# Substitutions in a minibinder against a lipoyl-binding domain

The target is a lipoyl-binding domain-containing protein from Alphaproteobacteria.

Target sequence: MATRIVVPQLGNEITEAEVTEFHVAVGDTVVEGDAVATITTTKMAVEIETPENGEIASVDVEEGSIVKIGTTLCTLS

Starting binder sequence: SDEEEARALAKMLVAMIRELRRLGASEEELAAARTALRRIARAGGPLSDDEIRAFFDGVAAYEEVRRRRQ

Here is the predicted structure of the unmutated complex.
């Protein structure tokens, strides 16, 4: 069963963010709590962390993309 | 606990791999550390002698690559 790492709810009236940087690539092993991406809104930058140990199976959006809340950033296997 | 210790070692390996990548290390140069990380992260608990050996092999490889790039 694959785990999707998604853009989380970012608070009051924020509906999208820019994907500023990925810190991982396909094939990387990650440990719970590792930052996998930085996303930026008009108000702040947010580091997105993996919720569990795993291996990056896919990186699902491009750096520089504007993405909505709930968009899958990357997937673990 | 054994779980906390395994996690700590895995986190160290993540940090080492990320540093080596910033320094331009090849996949071959990363191999020992990546192998150790995969084994220890998958164990999630008490580490076997082979997993502990893999960890130290990863550290040794990390130190050698870092030395060459300084």
């Amino acid at each position: 069963m694959a785990t999707r790492i998604v853009v989380p709810q970012l608070g009051n009236e924020i509906t999208e963010a820019e994907v500023t940087e990925f810190h991982v690539a396909v094939g990387d092993t990650v440990v719970e709590g590792d930052a996998v991406a930085t996303i930026t809104t008009t108000k702040m930058a947010v580091e997105i962390e993996t919720p569990e140990n795993g291996e990056i199976a896919s990186v699902d959006v491009e750096e520089g993309s504007i993405v909505k809340i709930g968009t899958t950033l990357c997937t673990l296997s | 606990s054994d779980e906390e210790e395994a996690r700590a070692l895995a986190k160290m390996l993540v940090a080492m791999i990320r540093e080596l990548r910033r320094l331009g290390a090849s996949e071959e140069e990363l191999a020992a550390a990546r192998t150790a990380l995969r084994r220890i992260a998958r164990a999630g608990g008490p580490l076997s002698d082979d997993e502990i050996r893999a960890f130290f092999d990863g550290v040794a490889a990390y130190e050698e690559v870092r030395r060459r790039r300084q």

All structures here are computed, and each effect is judged from the modelled interface rather than measured.

## Step 1: V14->Y

V14->Y, in the binder's first helix, is predicted to diminish binding. The valine rests against target V31 and D34, whereas the tyrosine variant cannot be placed reliably on the target. The aromatic ring may need more room than this site offers. The starting design remains the parent.

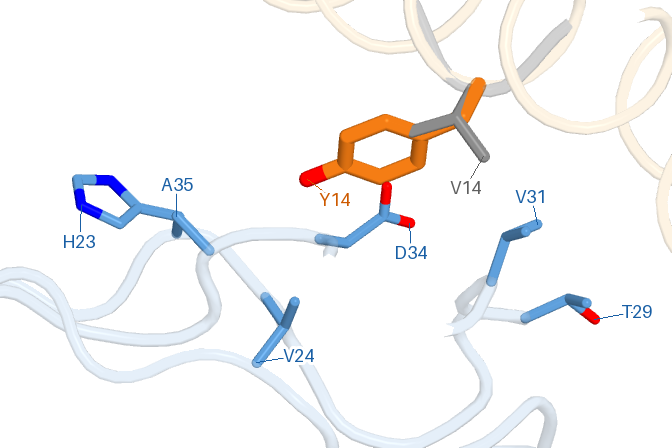
V14->Y overlaid on the parent's pose, with the old side chain gray, the new one orange and target residues, including V31 and D34, blue. These views use one predicted model apiece and draw its polar contacts as dashes; only those that persist from model to model count as bonds in the text.

## Step 2: I17->R

I17->R, also in helix 1, is predicted to boost binding greatly. Isoleucine has no consistent partner, but arginine lies against target D28, forms a salt bridge with it and hydrogen bonds to the backbone of target T29. Its long reach and positive, hydrogen-donating tip probably suit this acidic stretch of strand.

Nearby, binder R18 trades a backbone hydrogen bond at target A35 for a salt bridge with target E47. Binder R21 gains contacts with target H23 and V24, while binder R34 loses its hydrogen bond to target G27. This variant becomes the parent.

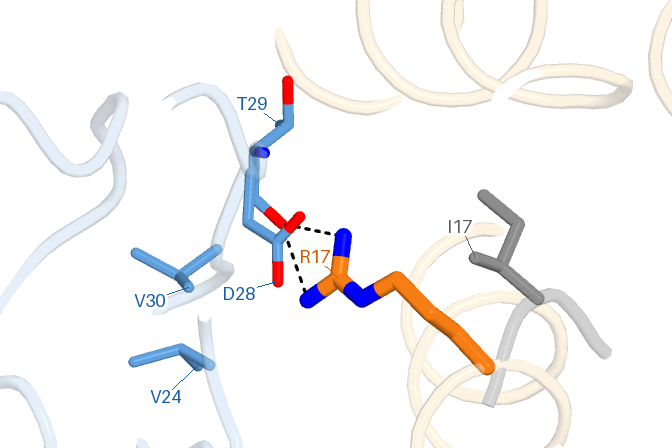
I17->R beside target V24, D28, T29 and V30.

## Step 3: R21->Y

With R21->Y in helix 1, the modelled interface deteriorates sharply. The arginine pairs with target D28, touches target V24 and hydrogen bonds to the backbone of target H23. With tyrosine, no dependable complex emerges, suggesting that this parent relies on that set of contacts. The substitution is dropped.

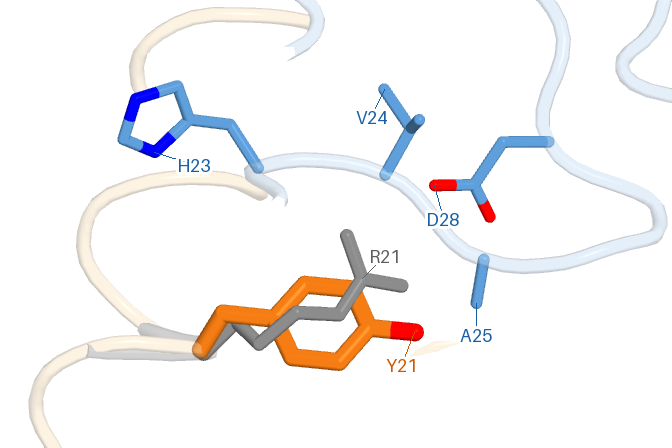
R21->Y on the parent's pose, near target H23, V24 and D28.

## Step 4: R17->P

The predicted effect of R17->P is strongly negative. It removes the side chain that engages target D28 and T29, and the binder's placement becomes uncertain. Proline also lacks the backbone amide hydrogen used within a helix, so it may distort helix 1 as well. The parent keeps R17.

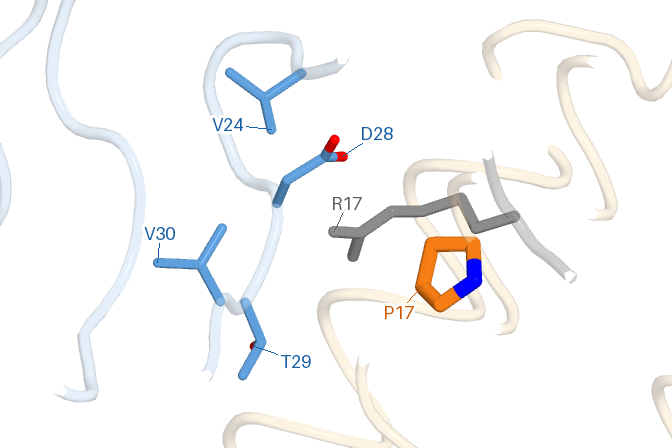
R17->P superimposed on the parent, beside target D28 and T29.

## Step 5: V14->Y

V14->Y, now in the parent carrying R17, is predicted to be very harmful. Here the valine sits against target D34, and tyrosine again leaves the binding mode unresolved. The added salt bridge one helical turn away apparently cannot compensate for a bulky ring, so valine stays.

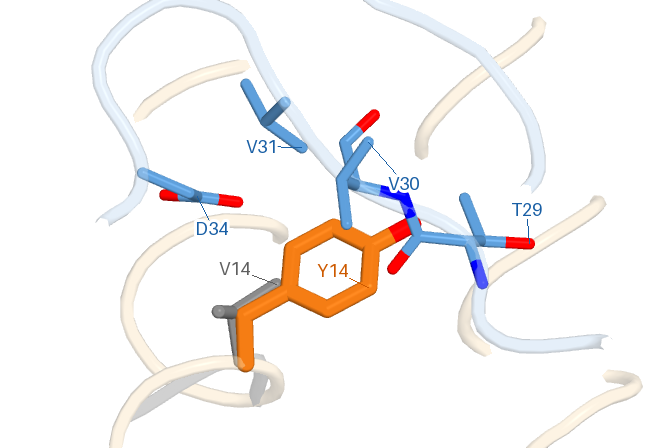
V14->Y on the parent's pose, among target T29, V30, V31 and D34.

## Step 6: K11->T

K11->T in helix 1 is predicted to diminish binding severely. Lysine lies along target V31, donates a hydrogen bond to the backbone of target E32 and forms a salt bridge with target D34. The threonine variant has no well-defined position, plausibly because a short, neutral side chain supplies neither the reach nor the charge. K11 is retained.

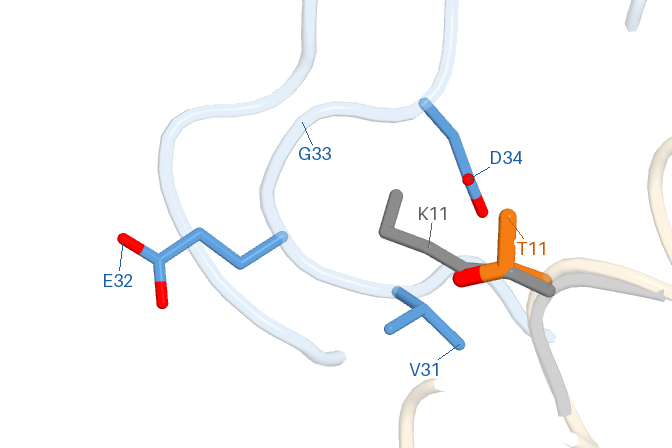
K11->T overlaid on the parent, with target V31, E32 and D34.

## Step 7: V14->F

The modelled interface deteriorates greatly with V14->F. The parent's valine contacts target D34, but the variant yields no trustworthy arrangement of the two proteins. Since phenylalanine lacks tyrosine's hydroxyl, the ring itself is the likelier problem for both. The parent is unchanged.

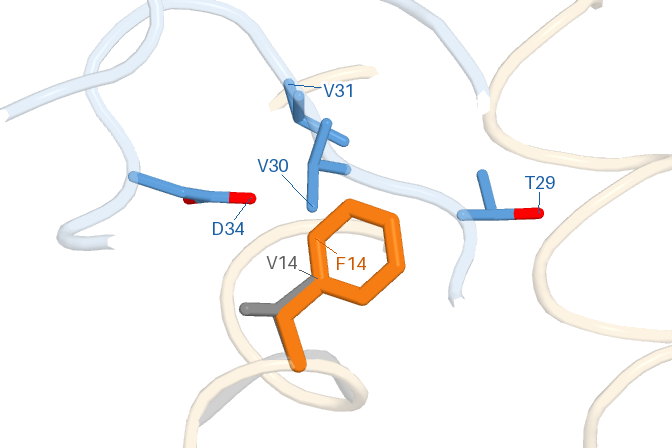
V14->F on the parent's pose, facing target T29, V30, V31 and D34.

## Step 8: R21->L

R21->L has a strongly negative predicted effect. Leucine could in principle replace the nonpolar contact with target V24, but its side chain cannot bond to target H23 or D28 as arginine does. Losing those polar links may explain why the binder no longer settles into a clear position. Leucine is not carried forward.

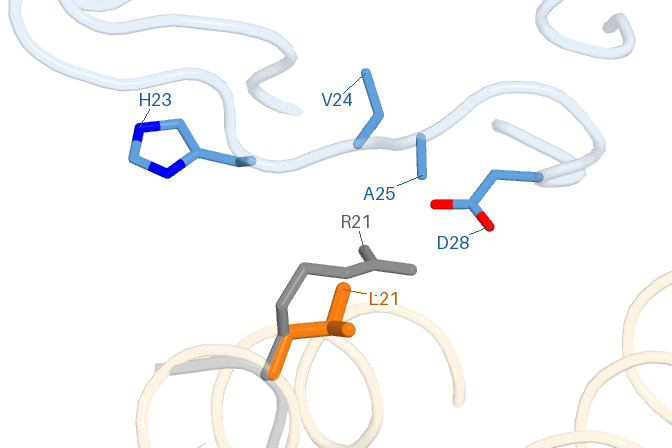
R21->L superimposed on the parent, near target H23, V24 and D28.

## Step 9: E27->M

E27->M, in the binder's second helix, is predicted to be highly harmful. The glutamate lies close to target D28, so removing a like charge might seem favorable, yet the variant cannot be positioned with any certainty. The contacts do not explain this result. The parent keeps E27.

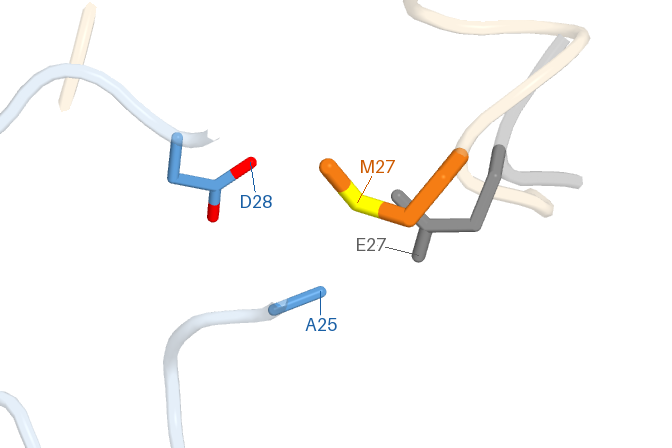
E27->M on the parent's pose, beside target A25 and D28.

## Step 10: A41->V

With A41->V in helix 2, the modelled interface improves. Alanine only grazes target T29, V31 and N53, while valine sits firmly against T29 and N53. Its two extra methyl groups probably fill a small gap.

Elsewhere, binder R34 gains a salt bridge with target D28, and binder R38 a hydrogen bond to the backbone of target G27. Binder E27 is no longer close to target D28, and binder R21 loses its contacts with target H23 and V24. This variant is the new parent.

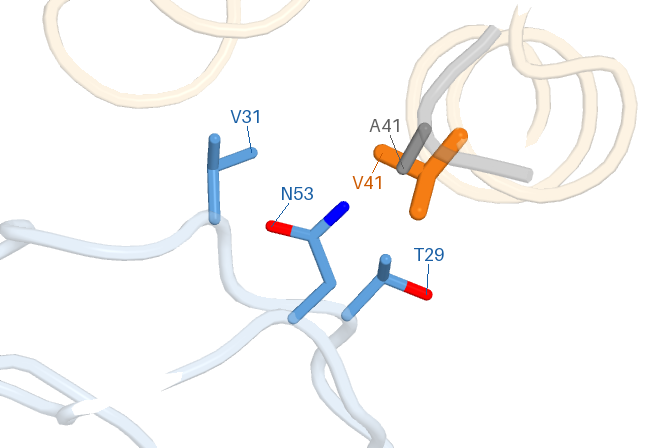
A41->V with target T29, V31 and N53.

## Step 11: R21->Y

R21->Y, now in the parent carrying V41, is predicted to be helpful. In this background the arginine makes only its salt bridge with target D28. Tyrosine keeps that partner through a hydrogen bond and adds contact with target H23, although binder L37 loosens against target T29.

The same substitution is strongly unfavorable in step 3. A likely reading is that V41 shifts the interface, leaving arginine with less to contribute and giving the ring a place to sit. Y21 joins R17 and V41 in the parent.

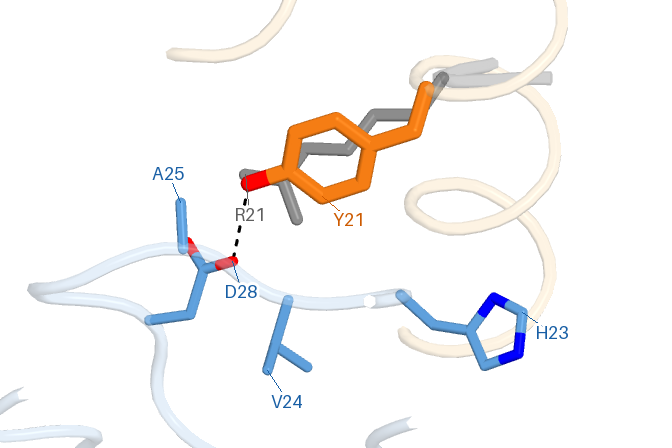
R21->Y with target H23, V24, A25 and D28.

## Step 12: K11->R

K11->R is predicted to diminish binding greatly. Arginine preserves the contact with target V31 and the hydrogen bond to the backbone of target E32, but loses the salt bridge with target D34. Binder R7 also loses its hydrogen bond to target E32, while binder L37 regains contact with target T29. Positive charge alone seems insufficient here, and lysine's compact tip may fit where arginine's broad one does not. K11 stays.

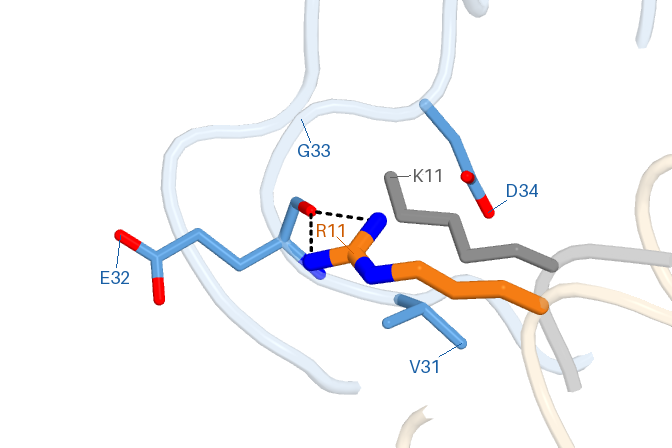
K11->R beside target V31, E32, G33 and D34.

## Step 13: L37->R

For L37->R in helix 2, the predicted effect is large and negative. Leucine only brushes target T29 and V31, yet with arginine no reliable complex is obtained. A long, charged side chain may fit poorly beside these uncharged residues, or may disturb the packing between the binder's helices. The parent retains leucine.

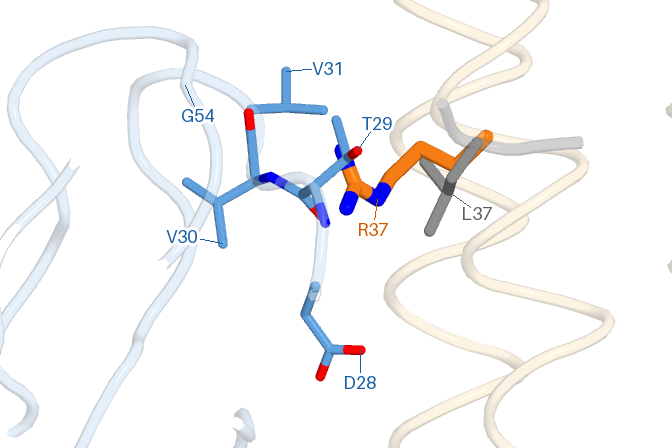
L37->R overlaid on the parent, near target D28, T29 and V31.

## Step 14: V14->H

V14->H is predicted to be very harmful. Valine nestles against target V31 and D34 in this parent, and histidine leaves the binder's orientation in doubt. Even this smaller, more polar ring appears to be the wrong shape for the space, and it is not kept.

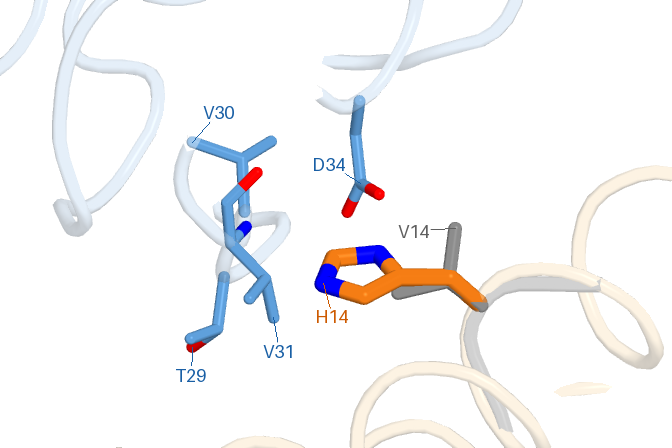
V14->H on the parent's pose, among target T29, V30, V31 and D34.

## Step 15: R42->E

R42->E in helix 2 is predicted to be harmless, leaving binding about the same. Arginine forms a salt bridge with target E55, whereas glutamate has no lasting contact. That pair may be exposed to water, which would screen the attraction and let glutamate turn away. With no clear gain, the parent keeps R42.

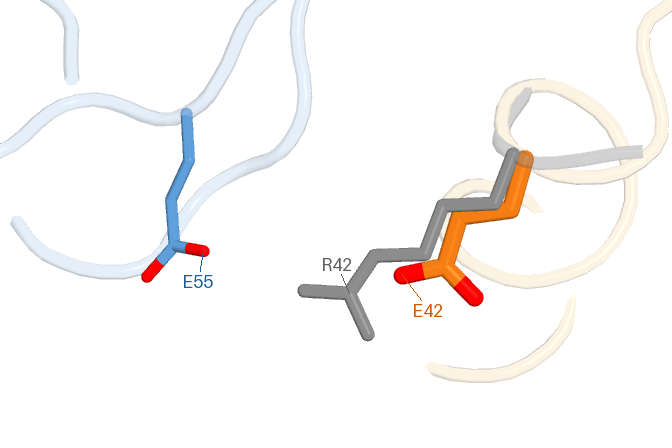
R42->E with target E55.

## Step 16: L37->H

The modelled interface deteriorates severely with L37->H. Leucine's light contact with target T29 and V31 gives way to an ill-defined complex. Together with the arginine variant, this suggests that the position needs an aliphatic side chain, perhaps as much for the binder's own core as for the target. L37 remains.

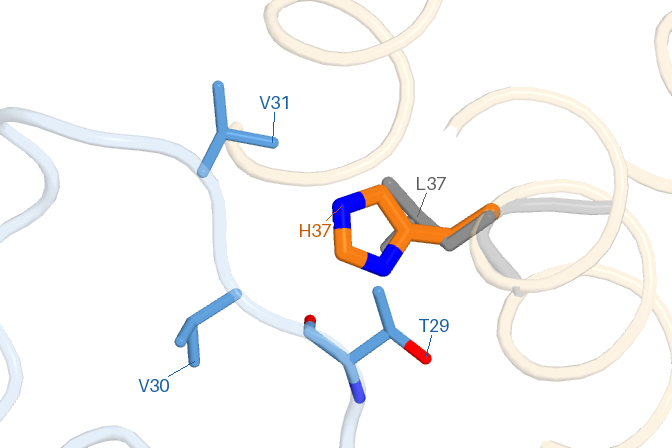
L37->H superimposed on the parent, beside target T29, V30 and V31.

## Step 17: V14->F

V14->F, now alongside Y21 and V41, is predicted to diminish binding sharply. Valine fits against target V31 and D34, while the phenylalanine variant again lacks a convincing placement. The substitutions adopted since step 7 seem to have opened no room for a ring, so the parent stands.

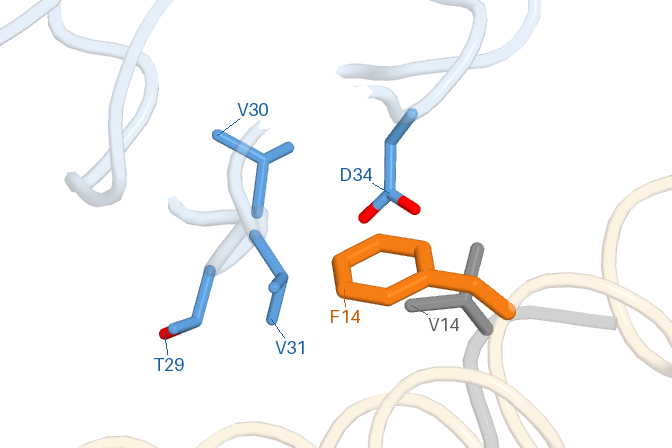
V14->F with target T29, V30, V31 and D34.

## Step 18: R18->T

R18->T in helix 1 has a strongly negative predicted effect. Arginine leans on target H23, hydrogen bonds to it and forms a salt bridge with target E47. Threonine keeps only a faint contact with that histidine. Binder Y21, E27 and R34 gain packing against target D28, A25 and G27 respectively, but this apparently cannot replace the lost polar bonds. R18 is retained.

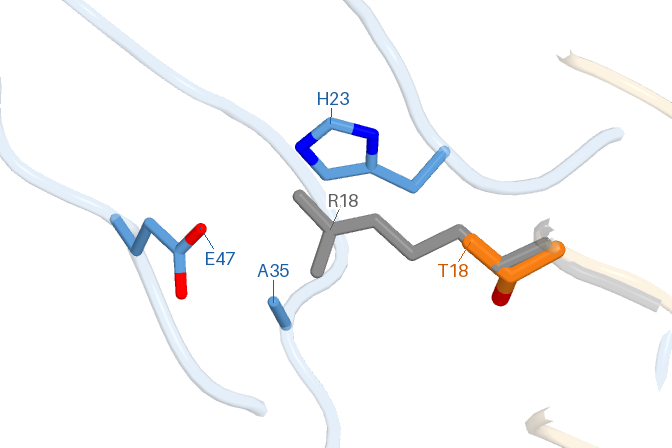
R18->T beside target H23, A35 and E47.

## Step 19: R38->L

R38->L in helix 2 is predicted to be highly harmful. In this parent the arginine merely skims target G27, T29 and E55, yet the leucine variant has no dependable binding mode. Such light contacts do not explain the size of the effect, though general attraction to the acidic surface may contribute. The parent is unchanged.

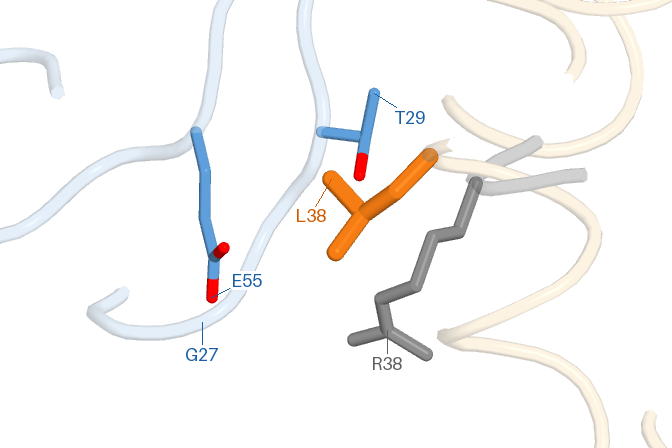
R38->L on the parent's pose, near target G27, T29 and E55.

## The best design and what the target favors

The best design is the step 11 variant, which carries I17->R, R21->Y and A41->V. Its complex is modelled with confidence, and it is predicted to bind far better than the start.

Final binder sequence: SDEEEARALAKMLVAMRRELYRLGASEEELAAARTALRRIVRAGGPLSDDEIRAFFDGVAAYEEVRRRRQ

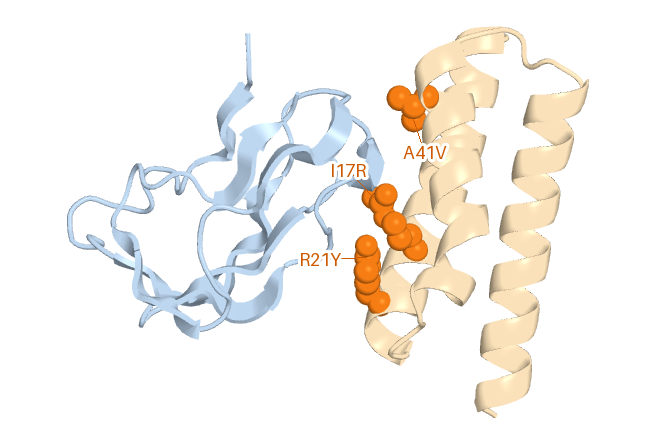
The whole final complex, with the target pale blue, the binder pale orange and the side chains that differ from the start as orange spheres.

The predictions favor a binder that meets the target's acidic residues with well-placed positive charges from helix 1. Binder K11 pairs with target D34, binder R17 with target D28, and binder R18 with target E47. Each also adds a hydrogen bond and close packing, unlike binder R42, whose lone salt bridge appears dispensable. Binder R7 and R34 contribute further polar contacts, but neither is varied.

Near target T29, V31 and N53, the predictions favor modest aliphatic side chains: valine at binder positions 14 and 41, and leucine at 37. Binder position 21 does best with a side chain that can bond to target D28, with arginine preferred alongside A41 and tyrosine alongside V41.

In the binder, the predictions argue against rings at 14, proline at 17, short neutral residues at 11 and 18, polar residues at 37, and even arginine in place of K11. They also favor keeping E27 and R38 over the hydrophobic replacements tried, although the contacts of those two residues give little sign of their importance.